# An antibody Fv against aspartate 1-decarboxylase

The surface this antibody covers on bacterial aspartate 1-decarboxylase is a patchwork of loops, strands and a helical stretch, where hydrophobic side chains lie among polar and charged ones. Structures and binding changes here all come from computation, with nothing measured at the bench.

Target: MTISMLQSKIHRATVTDANLNYVGSITIDEELIKKAGMLEFQKVDILDINNGERFSTYIIKGKKGEICLNGAAARKVCIGDLVIIVSYAQMSTDEALNFKPKIVHVNSKNEALE

Starting Fv: VH: QVQLVQSGAEVKKPGASVKVSCKASGYTITLYPIHWVRQAPGQGLEYMGWIDPKKDLTNYAQKFQGRVTMTRDTSISTVYMEVRRLRSDDTAVYYCATLTHLLDVWGQGTLVTVSS VL: DIVMTQSPSSLSASVGDRVTITCRASQNINSELHWYQHEPGKAPKLLIYAADSLAGGVTSRFSGSGSGTDFTLTISTLQPEDFATYYCLQTWSQPYTFGGGTKVDIK

Numbering runs sequentially along each chain. Antibody residues carry VH or VL, and all others belong to the target. Each design is built on and compared with the reference, the best design so far, which is initially the starting Fv.

## The surfaces around I79 and K109

One design combines VH Y32A, VH W50F and VL A50L. VH Y32 rests against I79, VH W50 grazes N50, and VL A50 lies against K109. The predicted effect is strongly negative. No reliable binding pose emerges, and the blame cannot be assigned to any one swap.

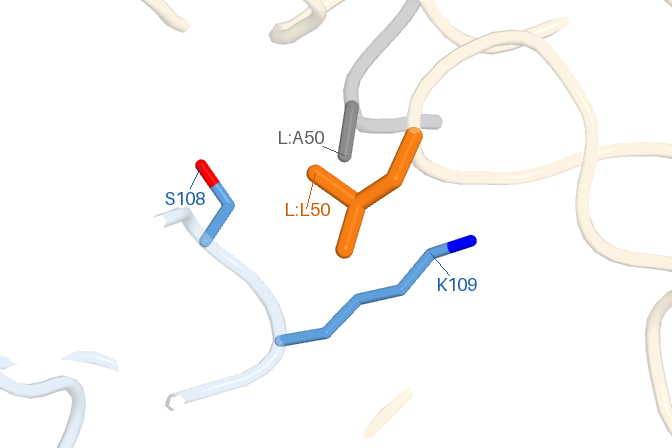
VL A50L near S108 and K109, with the old side chain in gray, the new one in orange and target residues in blue. Here and below, any dashes link polar atoms that lie close in one sampled model; the text goes by what most predictions agree on, which may be fewer bonds.

VH L102I alters a CDR-H3 leucine that sits against T16 and I79. This is expected to reduce affinity sharply, and the modelled complex becomes uncertain. Isoleucine is just as hydrophobic but branches nearer the backbone, so shape probably matters here.

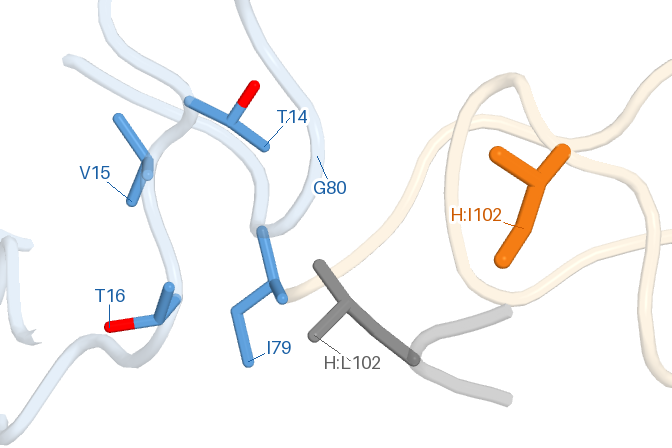
VH L102I, overlaid on the reference pose, near T16, I79 and G80.

VL Y49W, VL D52G and VL S53K all change neighbors of K109: the tyrosine leans on it, the aspartate forms a salt bridge, and the serine makes a hydrogen bond. A large predicted loss follows, with no dependable pose. Removing a negative charge and adding a positive one beside a lysine may contribute.

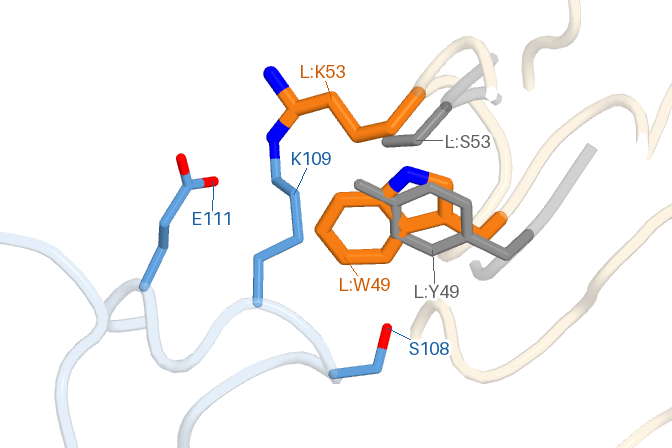
VL S53K and VL Y49W near S108, K109 and E111.

The next design carries VH Y32H, VH D52N and VL S53T. The original residues respectively contact I79, brush N51 and C78, and hydrogen-bond to K109. The set is predicted to impair binding severely. Its placement is too uncertain to reveal why.

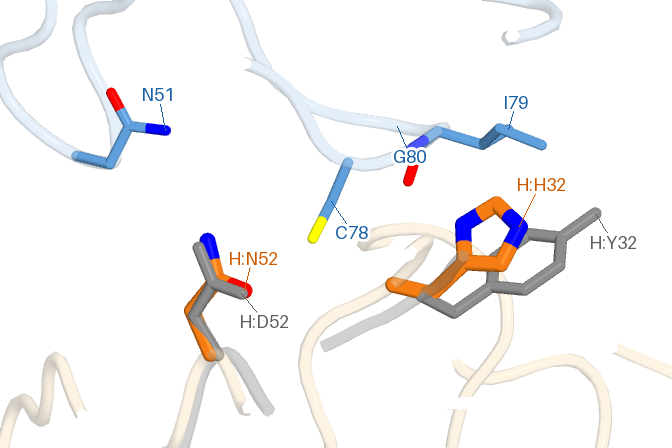
VH Y32H and VH D52N, overlaid on the reference pose, near N51, C78 and I79.

VH Y32R, on its own, replaces the ring lying against I79 with a flexible, charged chain. The predicted effect is strongly negative. There is no trustworthy pose, but arginine may be a poor substitute for a ring at this hydrophobic contact.

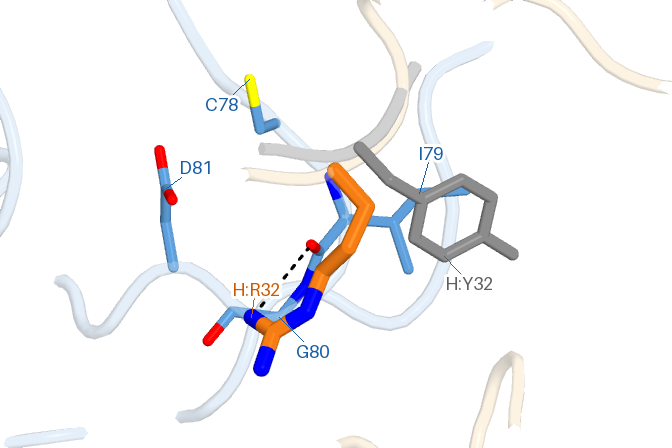
VH Y32R near C78, I79, G80 and D81.

VH Y32H alone puts a smaller, more polar ring at the same I79 contact. It too brings a large predicted loss and an unresolved pose, which leaves the cause unclear. This swap could by itself account for the result of the trio that included it.

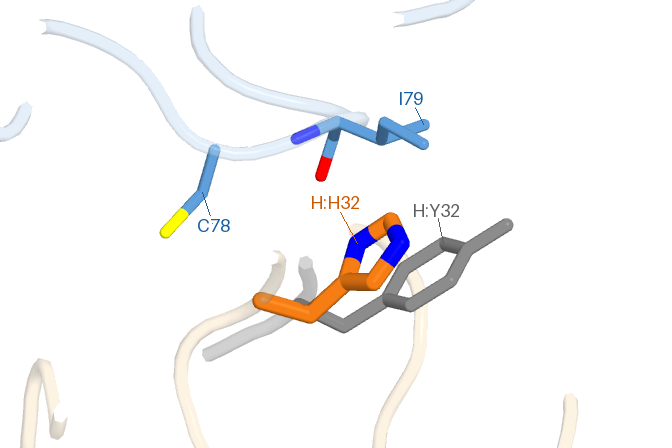
VH Y32H, overlaid on the reference pose, near C78 and I79.

## The A74–V77 backbone and the light-chain contacts

VH L31A, VH Y32L and VH K54E come together. VH L31 and VH Y32 both contact I79, the former also through a backbone hydrogen bond. VH K54 lies along R75 and hydrogen-bonds to the backbone of A74 and V77. The design is expected to reduce affinity greatly and yields no credible pose. Glutamate cannot donate hydrogen bonds to backbone carbonyls as lysine does, which is one plausible cause.

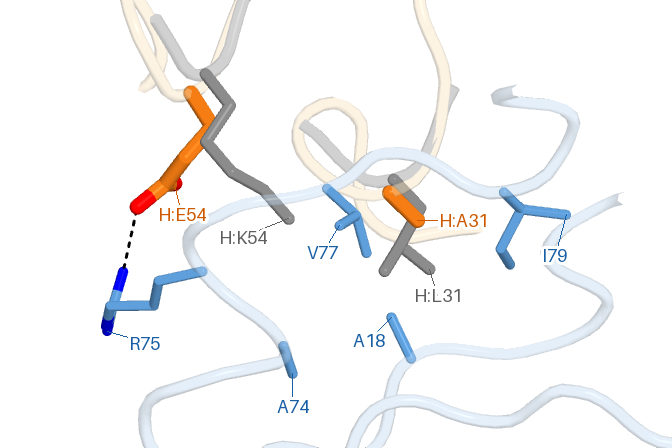
VH K54E and VH L31A near A74, R75, V77 and I79.

VH K54M changes that same lysine, alongside VL E32Q, which lightly touches R12, N107 and S108, and VL S53G, a hydrogen-bond partner of K109. The predicted loss is again large, and the pose unreliable. Methionine and glycine both lack side-chain hydrogen-bond donors, though neither swap is tested alone.

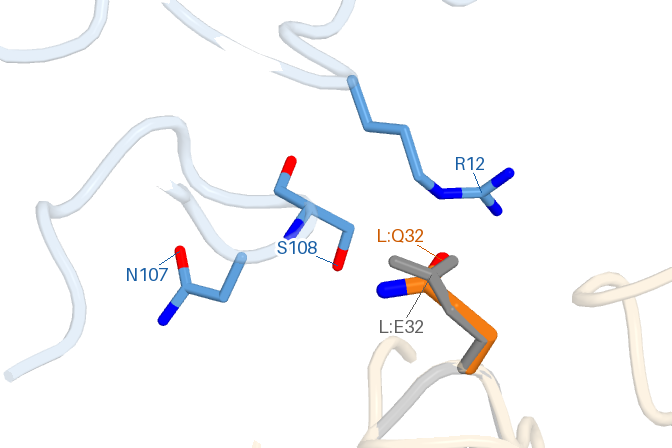
VL E32Q, overlaid on the reference pose, near R12, N107 and S108.

VH W50Q, VL Y49S and VL S53E replace a tryptophan at the edge of N50 and the tyrosine and serine that meet K109. They are predicted to impair binding heavily, with no convincing complex. Glutamate might complement K109, but losing both aromatic rings could outweigh that. The starting Fv is still the reference.

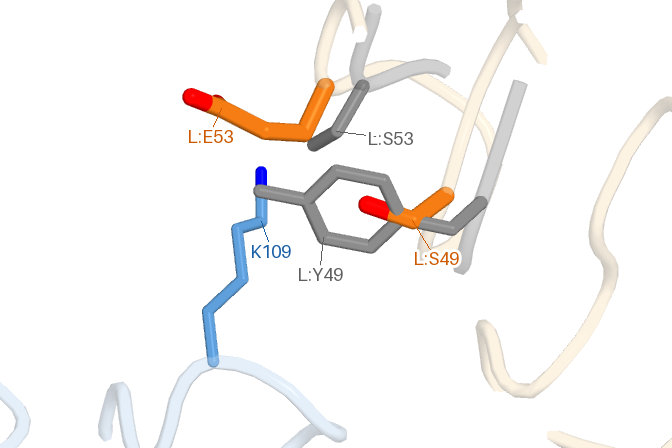
VL S53E and VL Y49S near K109.

## CDR-H3 and the S108 loop

VH H101Y changes a histidine that only skims S108. The predicted effect is positive, and this design becomes the reference. The tyrosine hydrogen-bonds to the S108 backbone, probably because its hydroxyl reaches farther than histidine can.

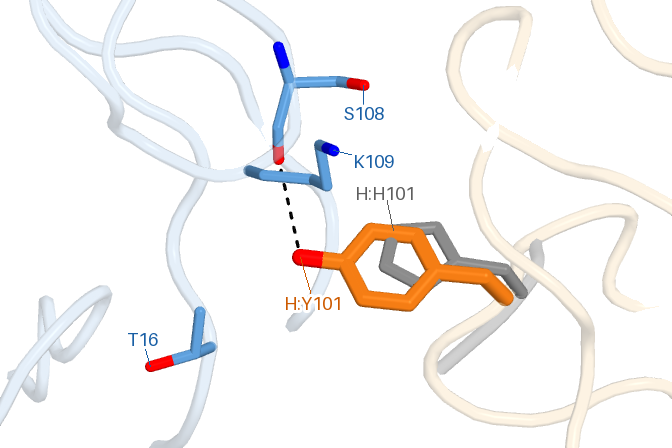
VH H101Y near T16, S108 and K109.

VH Y101W exchanges that hydrogen-bonding tyrosine for a larger ring system. The swap is expected to reduce affinity, so tyrosine stays. Tryptophan makes only glancing contact with S108 and K109 and loses the bond, suggesting that a well-placed hydroxyl matters more than bulk.

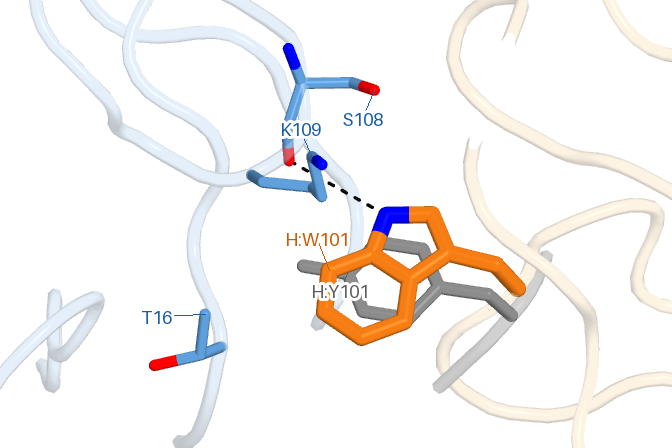
VH Y101W near T16, S108 and K109.

VH Y32V, VH L102W and VL A50L alter residues that contact I79, both T16 and I79, and K109, respectively. The result is a large predicted loss without a reliable pose. Tryptophan may crowd the leucine's site, but the other swaps could also be responsible.

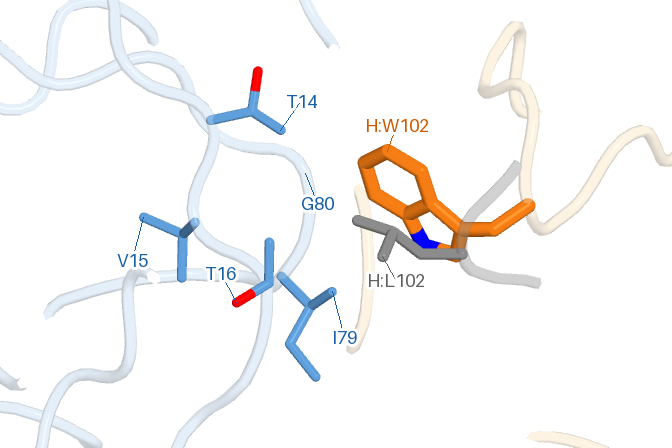
VH L102W near T14, V15, T16 and I79.

## CDR-H1 and the rim of CDR-L2

VH P33R joins VL N30R and VL S53T. The proline sits against C78, the asparagine grazes L113, and the serine hydrogen-bonds to K109. Together they are predicted to improve binding, and all three enter the reference.

VH R33 contacts N50 and C78 and forms a salt bridge with D81. VL T53 keeps the hydrogen bond and also nestles against K109, while VL R30 finds no lasting partner. Elsewhere, VH K55 meets N51 and is no longer close to the like-charged K76, and VL E32 loses some packing with S108. The salt bridge is an appealing explanation, but no design isolates it.

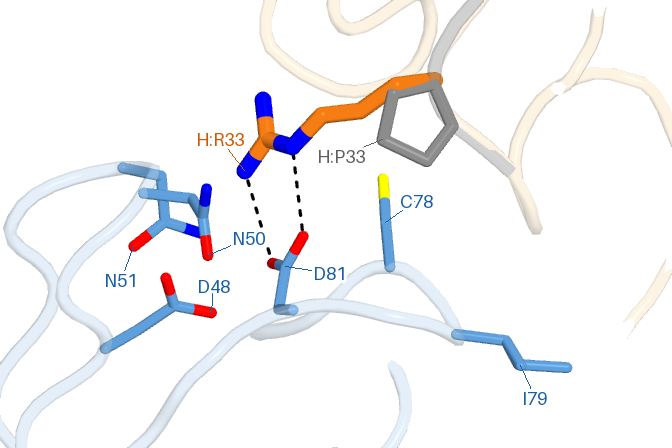
VH P33R near N50, C78 and D81.

VH L31I modifies the leucine that touches I79 and shares a backbone hydrogen bond with it. The predicted effect is negative, and leucine is retained. Both interactions survive, although VH K55 loses contact with N51. The local contacts do not explain the result.

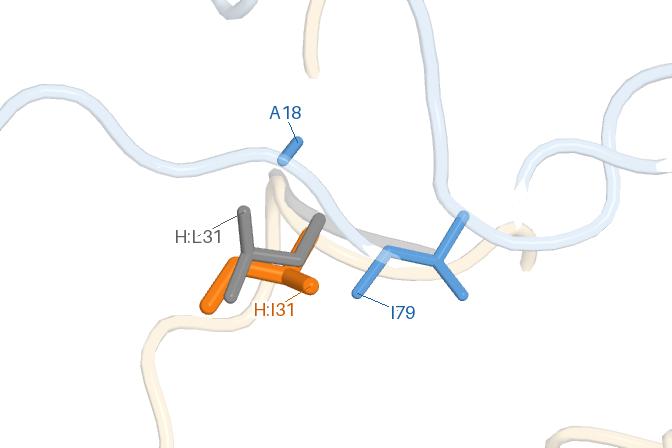
VH L31I near A18 and I79.

VL Y49H shrinks a framework ring that lies against K109. It is expected to reduce affinity and is not kept. Histidine merely brushes S108, and VL E32 loses its hydrogen bond to the S108 backbone. The smaller ring probably cannot cover the lysine's hydrocarbon stem.

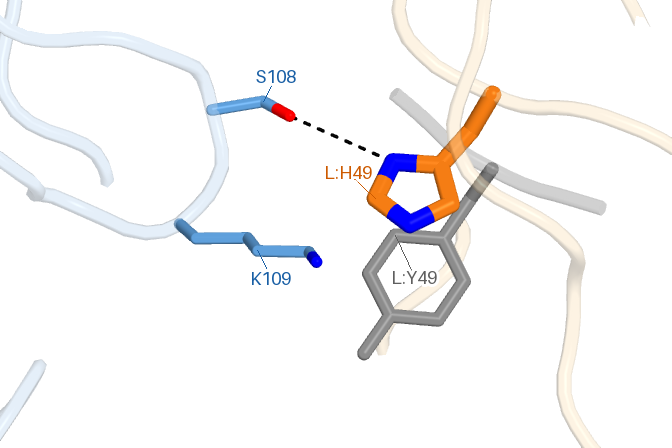
VL Y49H near S108 and K109.

VL A50V enlarges the small side chain beside K109. This gives a predicted gain, and the reference is updated. Valine reaches N107 as well as K109, and VL E32 gains packing and a hydrogen bond with S108. Closer packing along this loop apparently outweighs losing the VL D52 salt bridge to K109 and the VH K55 contact with N51.

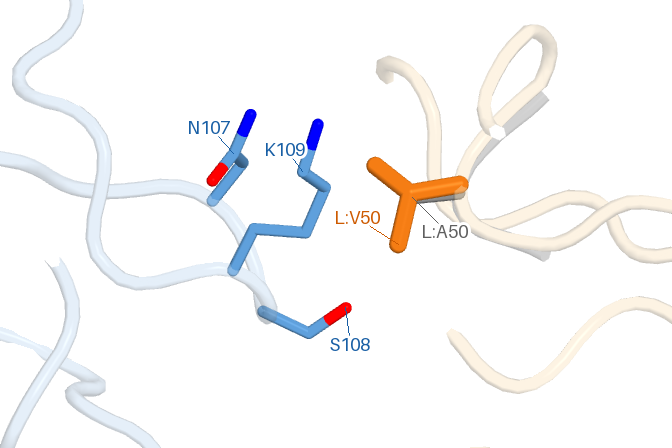
VL A50V near N107, S108 and K109.

VH T30L, VH L31R and VH Y32H rework CDR-H1, where the threonine skims C78 and the other two contact I79. Predicted binding is essentially unchanged, so the reference stands.

VH L30 makes no stable contact. VH R31 preserves the I79 interactions and adds a salt bridge with D17 and a hydrogen bond to the A18 backbone. VH H32 rests against I79, and VH K55 regains N51. Added contacts thus need not bring a predicted gain. VH Y32H, so costly in the starting Fv, is tolerated here, perhaps because the other changes compensate.

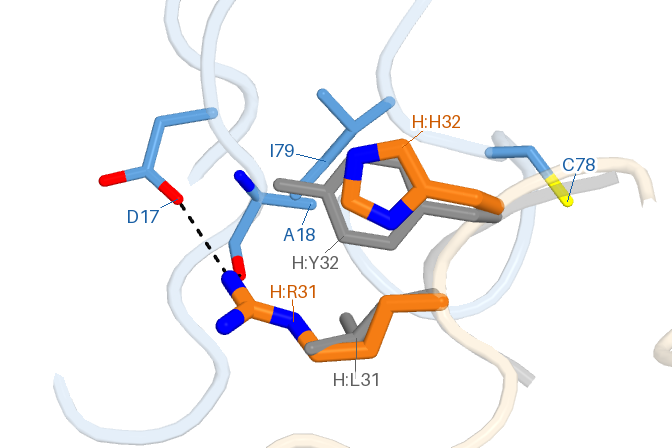
VH L31R and VH Y32H near D17, A18, C78 and I79.

## What the target asks of a binder

The best design carries VH P33R, VH H101Y, VL N30R, VL A50V and VL S53T. Its modelled interface is confident, and it is predicted to bind far better than the starting Fv.

Final Fv: VH: QVQLVQSGAEVKKPGASVKVSCKASGYTITLYRIHWVRQAPGQGLEYMGWIDPKKDLTNYAQKFQGRVTMTRDTSISTVYMEVRRLRSDDTAVYYCATLTYLLDVWGQGTLVTVSS VL: DIVMTQSPSSLSASVGDRVTITCRASQNIRSELHWYQHEPGKAPKLLIYVADTLAGGVTSRFSGSGSGTDFTLTISTLQPEDFATYYCLQTWSQPYTFGGGTKVDIK

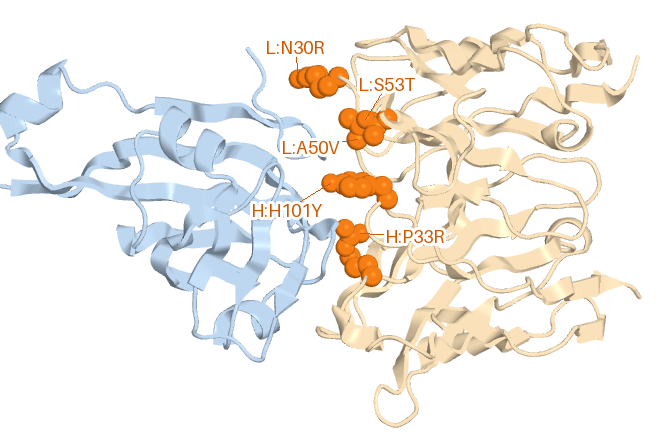
The final complex, with the target in pale blue, the Fv in pale orange and side chains that differ from the start as orange spheres.

Around I79, the predictions favor hydrophobic cover from VH L31, VH Y32 and VH L102. Nearby, they favor positive side chains: VH R33 at D81, VH K54 at the A74 and V77 backbone, and VH K55 at E53, though none is tested in isolation.

Along N107–K109, they favor close packing with well-placed hydrogen bonds. VH Y101 and VL E32 bond to S108, while the VL Y49 ring, compact VL V50 and the hydroxyl-bearing VL T53 surround K109. VH L57 at N51 and VL W92 at R12 complete the interface but are never varied.

The predictions argue against isoleucine at VH 31 or VH 102, tryptophan at VH 101, histidine at VL 49, and arginine or histidine as a lone swap at VH 32 in the starting Fv. Leucine at VL 50 and replacements of VH K54 warrant caution, but they appear only in combinations, so their own effects remain unknown.